# Substitutions in a nanobody against a Spirosoma DUF3224 protein

The target was a DUF3224 domain-containing protein from Spirosoma.

Target sequence: MKATAQRIYKSWKEDAYDELDGAPKLTQSRVRNTFVGDIEGESWEEYLMMYRSDDSCSFIGLERIIGKLGERSGSFVVQGIGTYENGMAHASLTIIPGSGTGDLIGIRGQGEYVAPKGQYSTVTLDYEFN

Starting nanobody, numbered sequentially along the chain: QVQLVESGGGVVQPGRSLRLSCAASGSTSNIILMGWYRQAPGKQRELVASIFTSDGITNYADSVKGRFTISRDNSKNTMYLQMNSLKPEDTAVYYCYAIVMKASSWSDPSSDDYWGQGTQVTVSS

Predicted complex (target, then binder):
């Protein structure tokens, strides 16, 4: 099964948690989003970021999505690993097995997102159920 | 601040058409998505259609695909919902909706939601 949706940032709070002179800083980002499309709902993210410069970083995080995926209602968790370079964020996504609730119990799969600097990211998932 | 004003609701027979309009005013340059939600008596508010301002990507609820069309006139900050082949199940209060970005940078990409007052659409025979 395939899903495409846009993820719109609702709030973003980022704090440095490790700064060492002469080294790339580490931050934690807490992000709330709204989804529109084949995913309809809200999400919360926790990201860890390492900045090579103001416009270059690598990140990893977890995102709990709550709402509808196609015709099914529930929640699930996605792991993201990616980079921000040249004004674009790219992430590989994994639906964490065992994270599904409600009509989404047994969900698994993978996907990606692409986010130009600014307004929203495009998320694609390829998913199935046990 | 953004203000949203709906118009075009009314009472129509099944199979007829209506066109809803939503005019946006105020700080409209930061609108990133506009859309329509509806709420029937005893039901939760649901997305009907949405459109992104930057690239025109649209989304529709399955129940309205092929019958409803969302469009936007950028020069007038007005969004439209063309509703064809109306069914009694489409009876609801229709709300204009917008998502507005608070800041235009990656360092603060937060947003707010804005709602219109709603316009009644009644489809009955």
């Amino acid at each position: 099964m395939k899903a495409t949706a846009q993820r719109i940032y609702k709030s973003w709070k980022e704090d440095a948690y490790d700064e060492l002179d002469g080294a790339p800083k580490l931050t934690q980002s807490r992000v709330r989003n709204t989804f529109v499309g084949d995913i309809e709902g809200e999400s919360w993210e926790e990201y860890l970021m390492m900045y090579r410069s103001d416009d270059s970083c690598s990140f990893i995080g977890l995102e709990r999505i709550i709402g509808k995926l196609g015709e099914r209602s529930g929640s699930f968790v996605v792991q993201g690993i990616g980079t921000y370079e040249n004004g674009m964020a790219h992430a590989s996504l994994t639906i964490i097995p065992g994270s599904g609730t409600g009509d989404l119990i047994g969900i698994r799969g993978q996907g990606e997102y692409v986010a130009p600097k600014g307004q929203y990211s495009t998320v694609t998932l390829d998913y199935e159920f046990n | 601040q953004v203000q949203l004003v709906e118009s075009g609701g009314g009472v129509v027979q099944p199979g007829r058409s209506l066109r809803l309009s939503c005019a946006a005013s105020g700080s409209t340059s930061n609108i990133i998505l506009m859309g329509w939600y509806r709420q029937a008596p005893g039901k939760q508010r649901e997305l009907v259609a949405s459109i992104f301002t930057s690239d025109g990507i649209t989304n529709y609820a399955d129940s309205v695909k092929g019958r409803f069309t969302i469009s936007r006139d950028n020069s007038k900050n007005t969004m439209y919902l063309q509703m064809n082949s109306l069914k009694p199940e489409d009876t609801a209060v229709y709300y204009c909706y917008a998502i507005v970005m608070k800041a235009s940078s990656w360092s603060d990409p937060s947003s707010d939601d804005y709602w219109g007052q709603g316009t009644q659409v009644t489809v009955s025979s």

All structures and binding effects were predicted by computation, and none was measured.

## Trial 1: N59L and S110F

In the starting nanobody, the first baseline, N59 of CDR2 rested against target G37, while S110 of CDR3 only grazed target Y9, K10 and S11. The predicted effect of N59L with S110F was strongly negative, and the pair was dropped. The variant could not be placed reliably on the target. Both substitutions made a polar side chain hydrophobic, but their individual effects could not be separated.

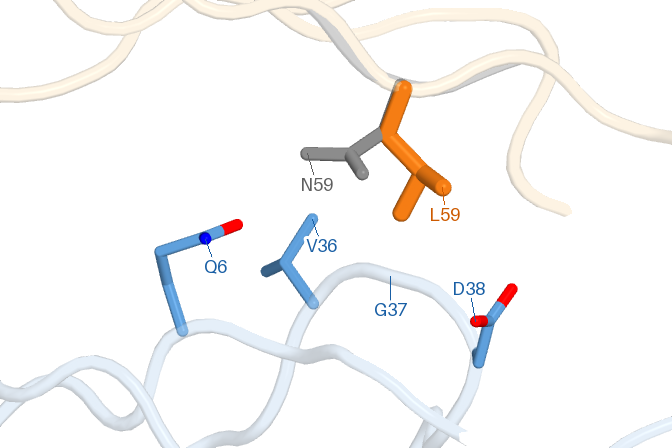
N59L is shown near target Q6, V36, G37 and D38, with the variant laid onto the baseline's pose, the old side chain gray, the new one orange and target residues blue. These views use one predicted model apiece and draw its polar contacts as dashes; the description keeps to bonds found in a majority of the models.

## Trial 2: S111G

The side chain of S111 in CDR3 hydrogen-bonded to the backbone of target Y9, and its own backbone paired with that of target K10. With S111G, the nanobody was expected to be a weaker binder, so serine stayed. Its binding geometry was uncertain. Glycine lacks the hydroxyl and adds flexibility, either of which could have loosened the pairing with the target strand.

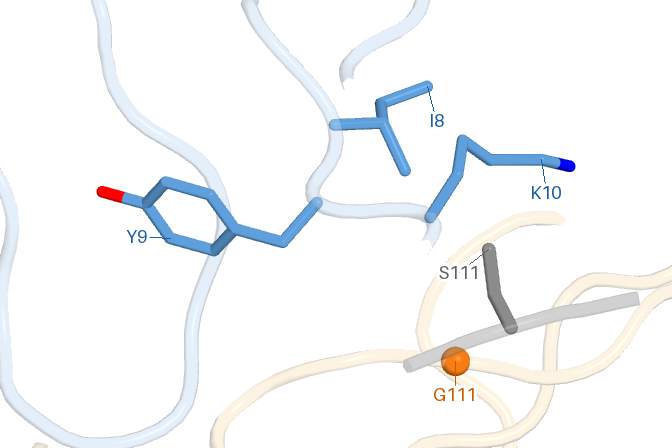
S111G is shown beside target I8, Y9 and K10.

## Trial 3: D113Y

D113Y replaced a CDR3 aspartate that formed a salt bridge with target K10. The predicted effect was negative, and the baseline stood. No dependable model of the complex emerged, but a neutral tyrosine probably could not replace the attraction between carboxylate and lysine.

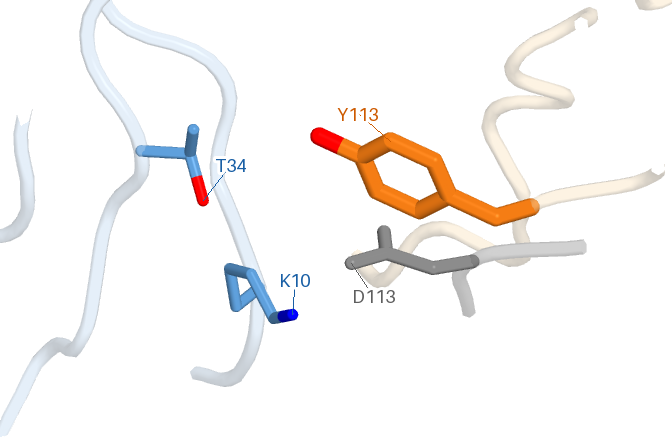
D113Y is shown with target K10 and T34.

## Trial 4: I32V and D113M

I32V shortened a CDR1 side chain lying against target Q119, while D113M replaced the salt-bridge partner of target K10. This variant was expected to be a weaker binder and was set aside. Its contacts could not be assigned with confidence. Loss of the charge at position 113 would explain both this result and that of D113Y, although I32V may have contributed.

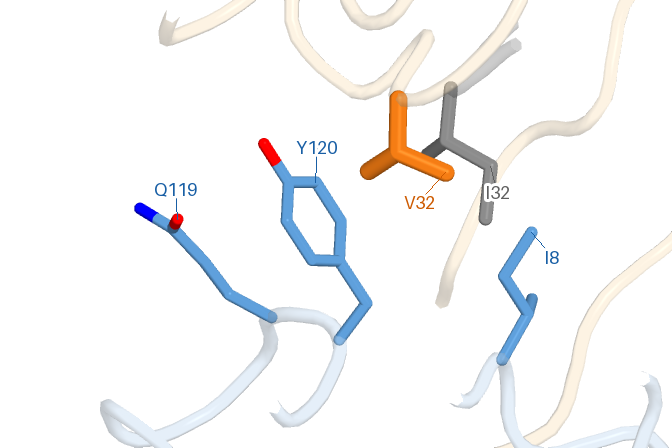
I32V is shown near target I8, Q119 and Y120.

## Trial 5: S50Y and P109F

S50 in CDR2 lay at the edge of contact with target V36, and P109 in CDR3 sat against target Y9 and W12. Together, S50Y and P109F had a negative predicted effect, and neither was kept. The nanobody's position on the target was left unresolved. Either aromatic ring may have been too bulky for its site.

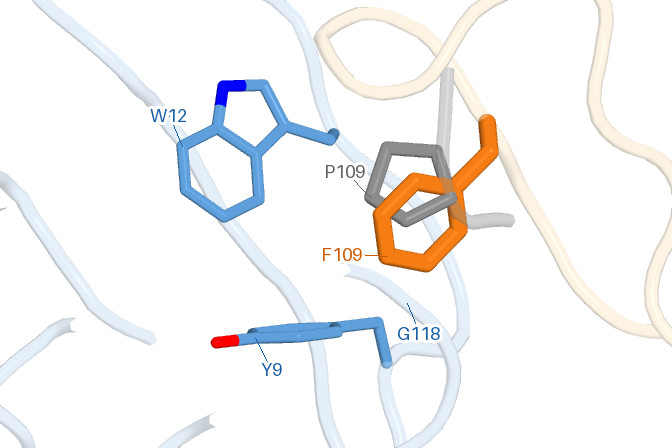
P109F is shown near target Y9, W12 and G118, with the variant superimposed on the baseline's pose.

## Trial 6: P109M

P109M changed only the proline that met target Y9 and W12. The predicted effect was positive, and the variant became the baseline.

M109 kept both aromatic neighbours and also reached target G118. Nearby, binder W106 left target K117 and settled against target M49, F59 and A89. A flexible hydrophobic side chain, together with release from proline's backbone constraint, probably let CDR3 seat its tryptophan on this nonpolar patch.

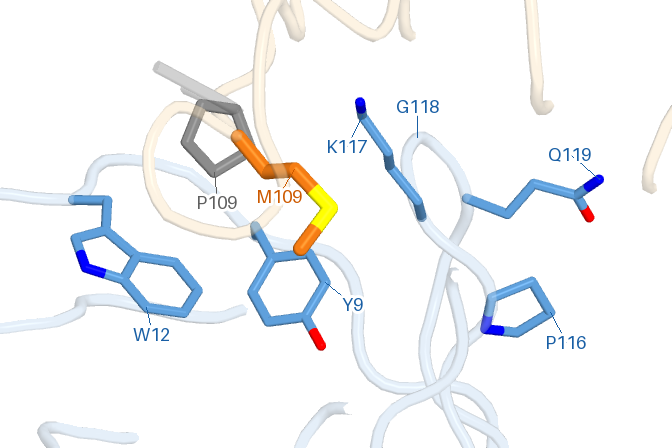
P109M is shown with target Y9, W12 and the segment from P116 to Q119.

## Trial 7: I99N

I99 in CDR3 made a hydrophobic contact with target I8. Substituting it by I99N left predicted binding about the same, and the baseline was retained.

N99 only brushed target I8 and K10. Binder S54 switched its hydrogen bond from target Y120 to Q119, binder N59 gained one to target Q6, and binder W106 lost contact with target M49 and F59. The polar gains may have offset the lost packing.

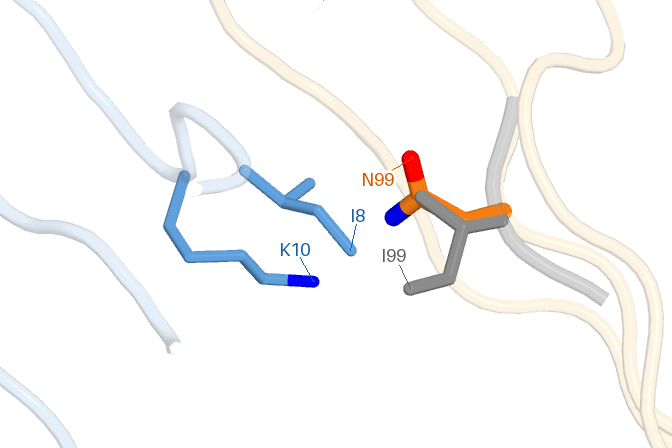
I99N is shown beside target I8 and K10.

## Trial 8: S110G

S110G removed a CDR3 side chain from a position that skimmed target Y9, K10 and S11. The predicted effect was roughly neutral, and the substitution was not carried forward.

G110 remained just as peripheral, suggesting that the serine contributed little directly. Binder I57 gained contact with target Q6, while binder W106 lost target M49, F59 and A89. The contacts did not explain why that loss cost so little.

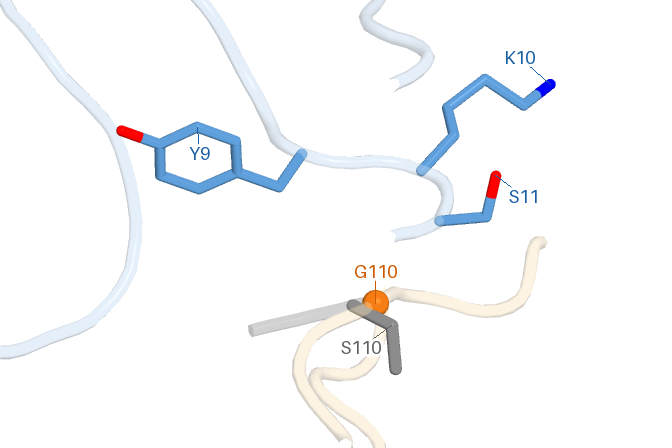
S110G is shown alongside target Y9, K10 and S11.

## Trial 9: N59W

In this baseline, binder N59 leaned on target V36. N59W was expected to give a weaker binder, so asparagine remained.

W59 met target G37 and hydrogen-bonded to target D38, and binder L33 and S111 added contacts with target I8 and K10, respectively. However, binder S54 lost its bond to target Y120, and binder W106 lost target M49 and F59. The large indole may have shifted the nanobody into a poorer overall fit despite its new local interactions.

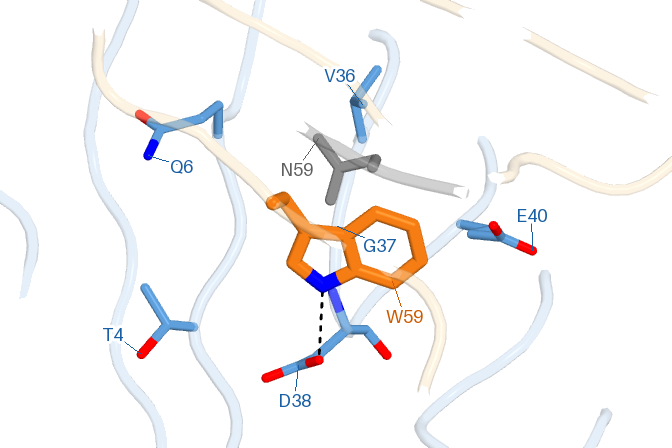
N59W is shown among target residues including Q6, V36, G37 and D38.

## Trial 10: S107G

S107 in CDR3 lay against target W12, made a backbone hydrogen bond to it, and also hydrogen-bonded to target E14. The predicted effect of S107G was strongly positive, and it joined P109M in the baseline.

G107 made only marginal contact with W12 and E14. Binder I32 gained contact with target Q119, while binder S54 lost its bond to target Y120 and binder M109 parted from target G118. These changes did not account for so large a gain. One possibility is that glycine allowed a less strained loop conformation next to binder W106.

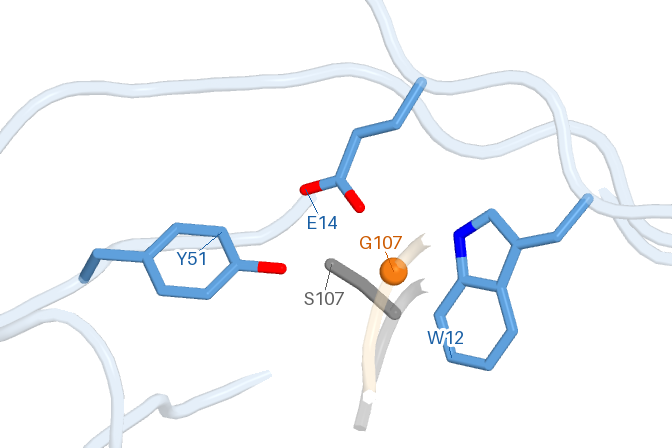
S107G is shown with target W12, E14 and Y51.

## Trial 11: I32H

I32H put an imidazole in place of the CDR1 isoleucine touching target Q119. Predicted binding was essentially unchanged, and the baseline was kept.

H32 reached target I8, Q119 and Y120. Binder F52 and D55 gained packing against target V36 and Y120, respectively, while binder N59 lost V36 and binder M101 lost Q119. The substitution appeared to redistribute contacts without a net benefit.

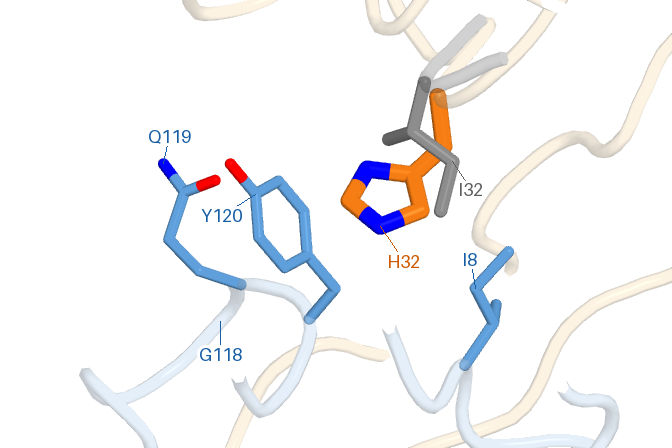
I32H is shown near target I8, G118, Q119 and Y120.

## Trial 12: I32L and I99D

Binder I32 rested on target Q119, and binder I99 on target I8. With I32L and I99D together, the nanobody was expected to be a stronger binder, and both substitutions entered the baseline.

D99 formed a salt bridge with target K10, while L32 and neighbouring L33 covered target I8. Binder L47 and F52 gained contact with target V36, and binder M101 lost target Q119. The pair plausibly divided the work, with aspartate supplying a charge that I99N had lacked and the leucines taking over the nonpolar contact. Neither substitution was tested alone, so the credit belonged to the pair.

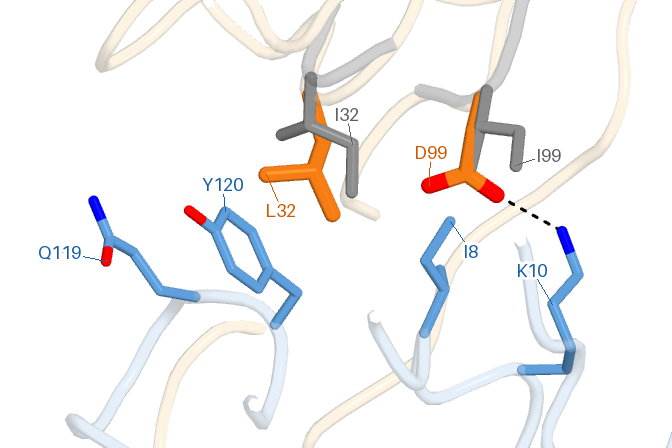
I32L and I99D are shown with target I8, K10, Q119 and Y120.

## Trial 13: I57F and N59S

In CDR2, I57 made glancing contact with target Q6 and Y120, while N59 now hydrogen-bonded to Q6 and lay across target V36 and G37. Combining I57F with N59S had a large negative predicted effect, and both were discarded.

F57 pressed against Q6, but S59 lost the hydrogen bond and scarcely reached V36 and G37. Binder S54 regained its bond to Y120, whereas binder L32 lost target I8 and binder L47 lost V36. Asparagine's size and polarity may have suited position 59, consistent with the leucine and tryptophan trials, although I57F could also have been responsible.

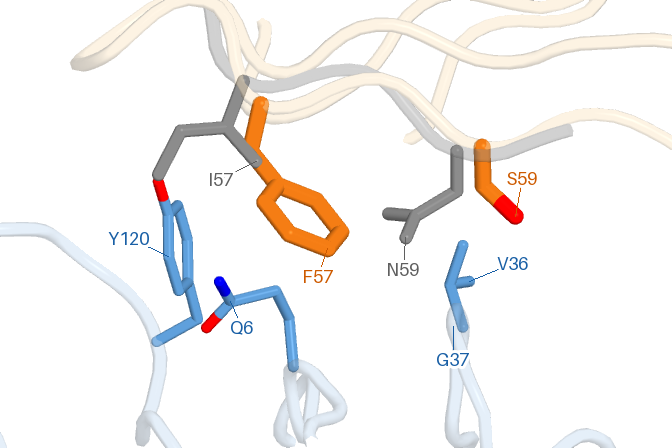
N59S and I57F are shown near target Q6, V36, G37 and Y120.

## Trial 14: S111F

Binder S111 now paired its backbone with those of target Y9 and K10 and made further hydrogen bonds to both residues. The S111F variant was expected to be a far weaker binder and was not adopted. No trustworthy arrangement of the complex was obtained. A phenyl ring cannot replace the hydroxyl's bonds and may have crowded the strand.

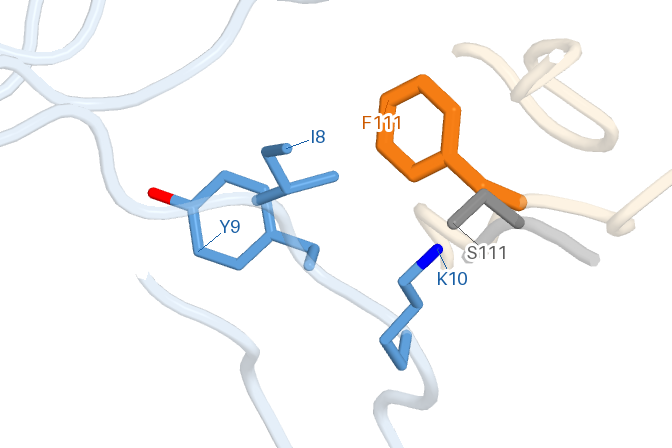
S111F is shown beside target I8, Y9 and K10.

## Trial 15: S111R

S111R put a long, positively charged side chain in place of the same serine bonded to target Y9 and K10. The predicted effect was strongly negative, leaving the baseline unchanged.

R111 lay against Y9, still bonded to its backbone and kept the backbone pairing with K10, but lost the pairing with Y9 and the additional bond to K10. Among other shifts, binder G107 and M109 gained backbone bonds with target E14 and W12, while binder S104 lost its bond with target G118 and binder W106 left W12. Together with the glycine and phenylalanine results, this suggested that the site favored a small hydrogen-bonding side chain.

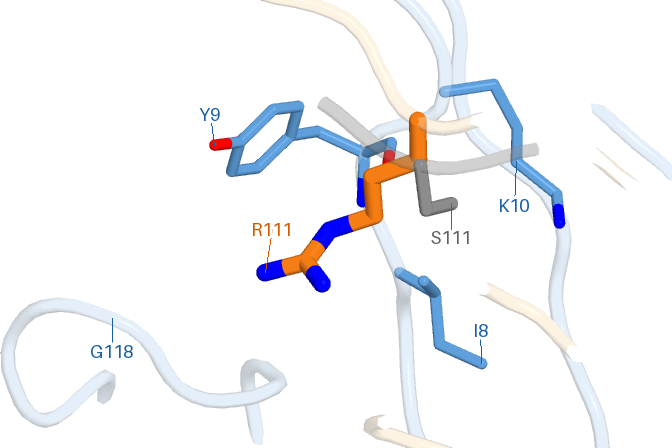
S111R is shown with target I8, Y9, K10 and G118.

## The design with I32L, I99D, S107G and P109M

The best design came from trial 12 and was expected to be a far stronger binder than the starting nanobody. Its interface was modelled with confidence.

Final sequence: QVQLVESGGGVVQPGRSLRLSCAASGSTSNILLMGWYRQAPGKQRELVASIFTSDGITNYADSVKGRFTISRDNSKNTMYLQMNSLKPEDTAVYYCYADVMKASSWGDMSSDDYWGQGTQVTVSS

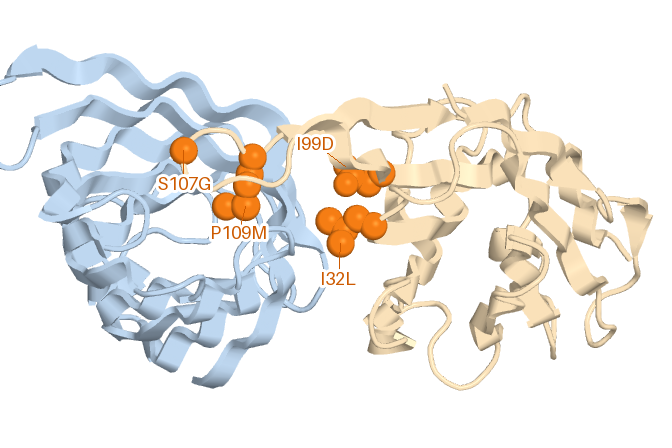
The whole final complex is shown with the target pale blue, the binder pale orange and the side chains that differ from the start as orange spheres.

## What the predictions favored

Along the target strand bearing I8, Y9 and K10, the predictions favored serine at binder position 111 for close hydrogen bonding and aspartate at 113 opposite the lysine. Another aspartate at 99 was favored in combination with leucine at 32, which joined binder L33 in covering I8.

CDR3 fared best with flexible, hydrophobic methionine at 109 and glycine at 107. In the final model, the large aromatic side chain of binder W106 lay among target W12, M49, Y51, F59, Y84 and A89. In CDR2, aromatic F52 spanned target Q6, I8, V36 and Y120, while N59 offered a compact amide to Q6. W106 and F52 were never substituted, so their importance was inferred from contacts alone.

The predictions argued against removing or greatly enlarging the side chain at binder position 111, neutralizing 113 and placing tryptophan at 59. They also disfavored the pairs N59L with S110F, S50Y with P109F, and I57F with N59S. Added contacts alone were a poor guide, since some came with weaker predicted binding, while the largest predicted gain followed the removal of a hydrogen-bonding side chain.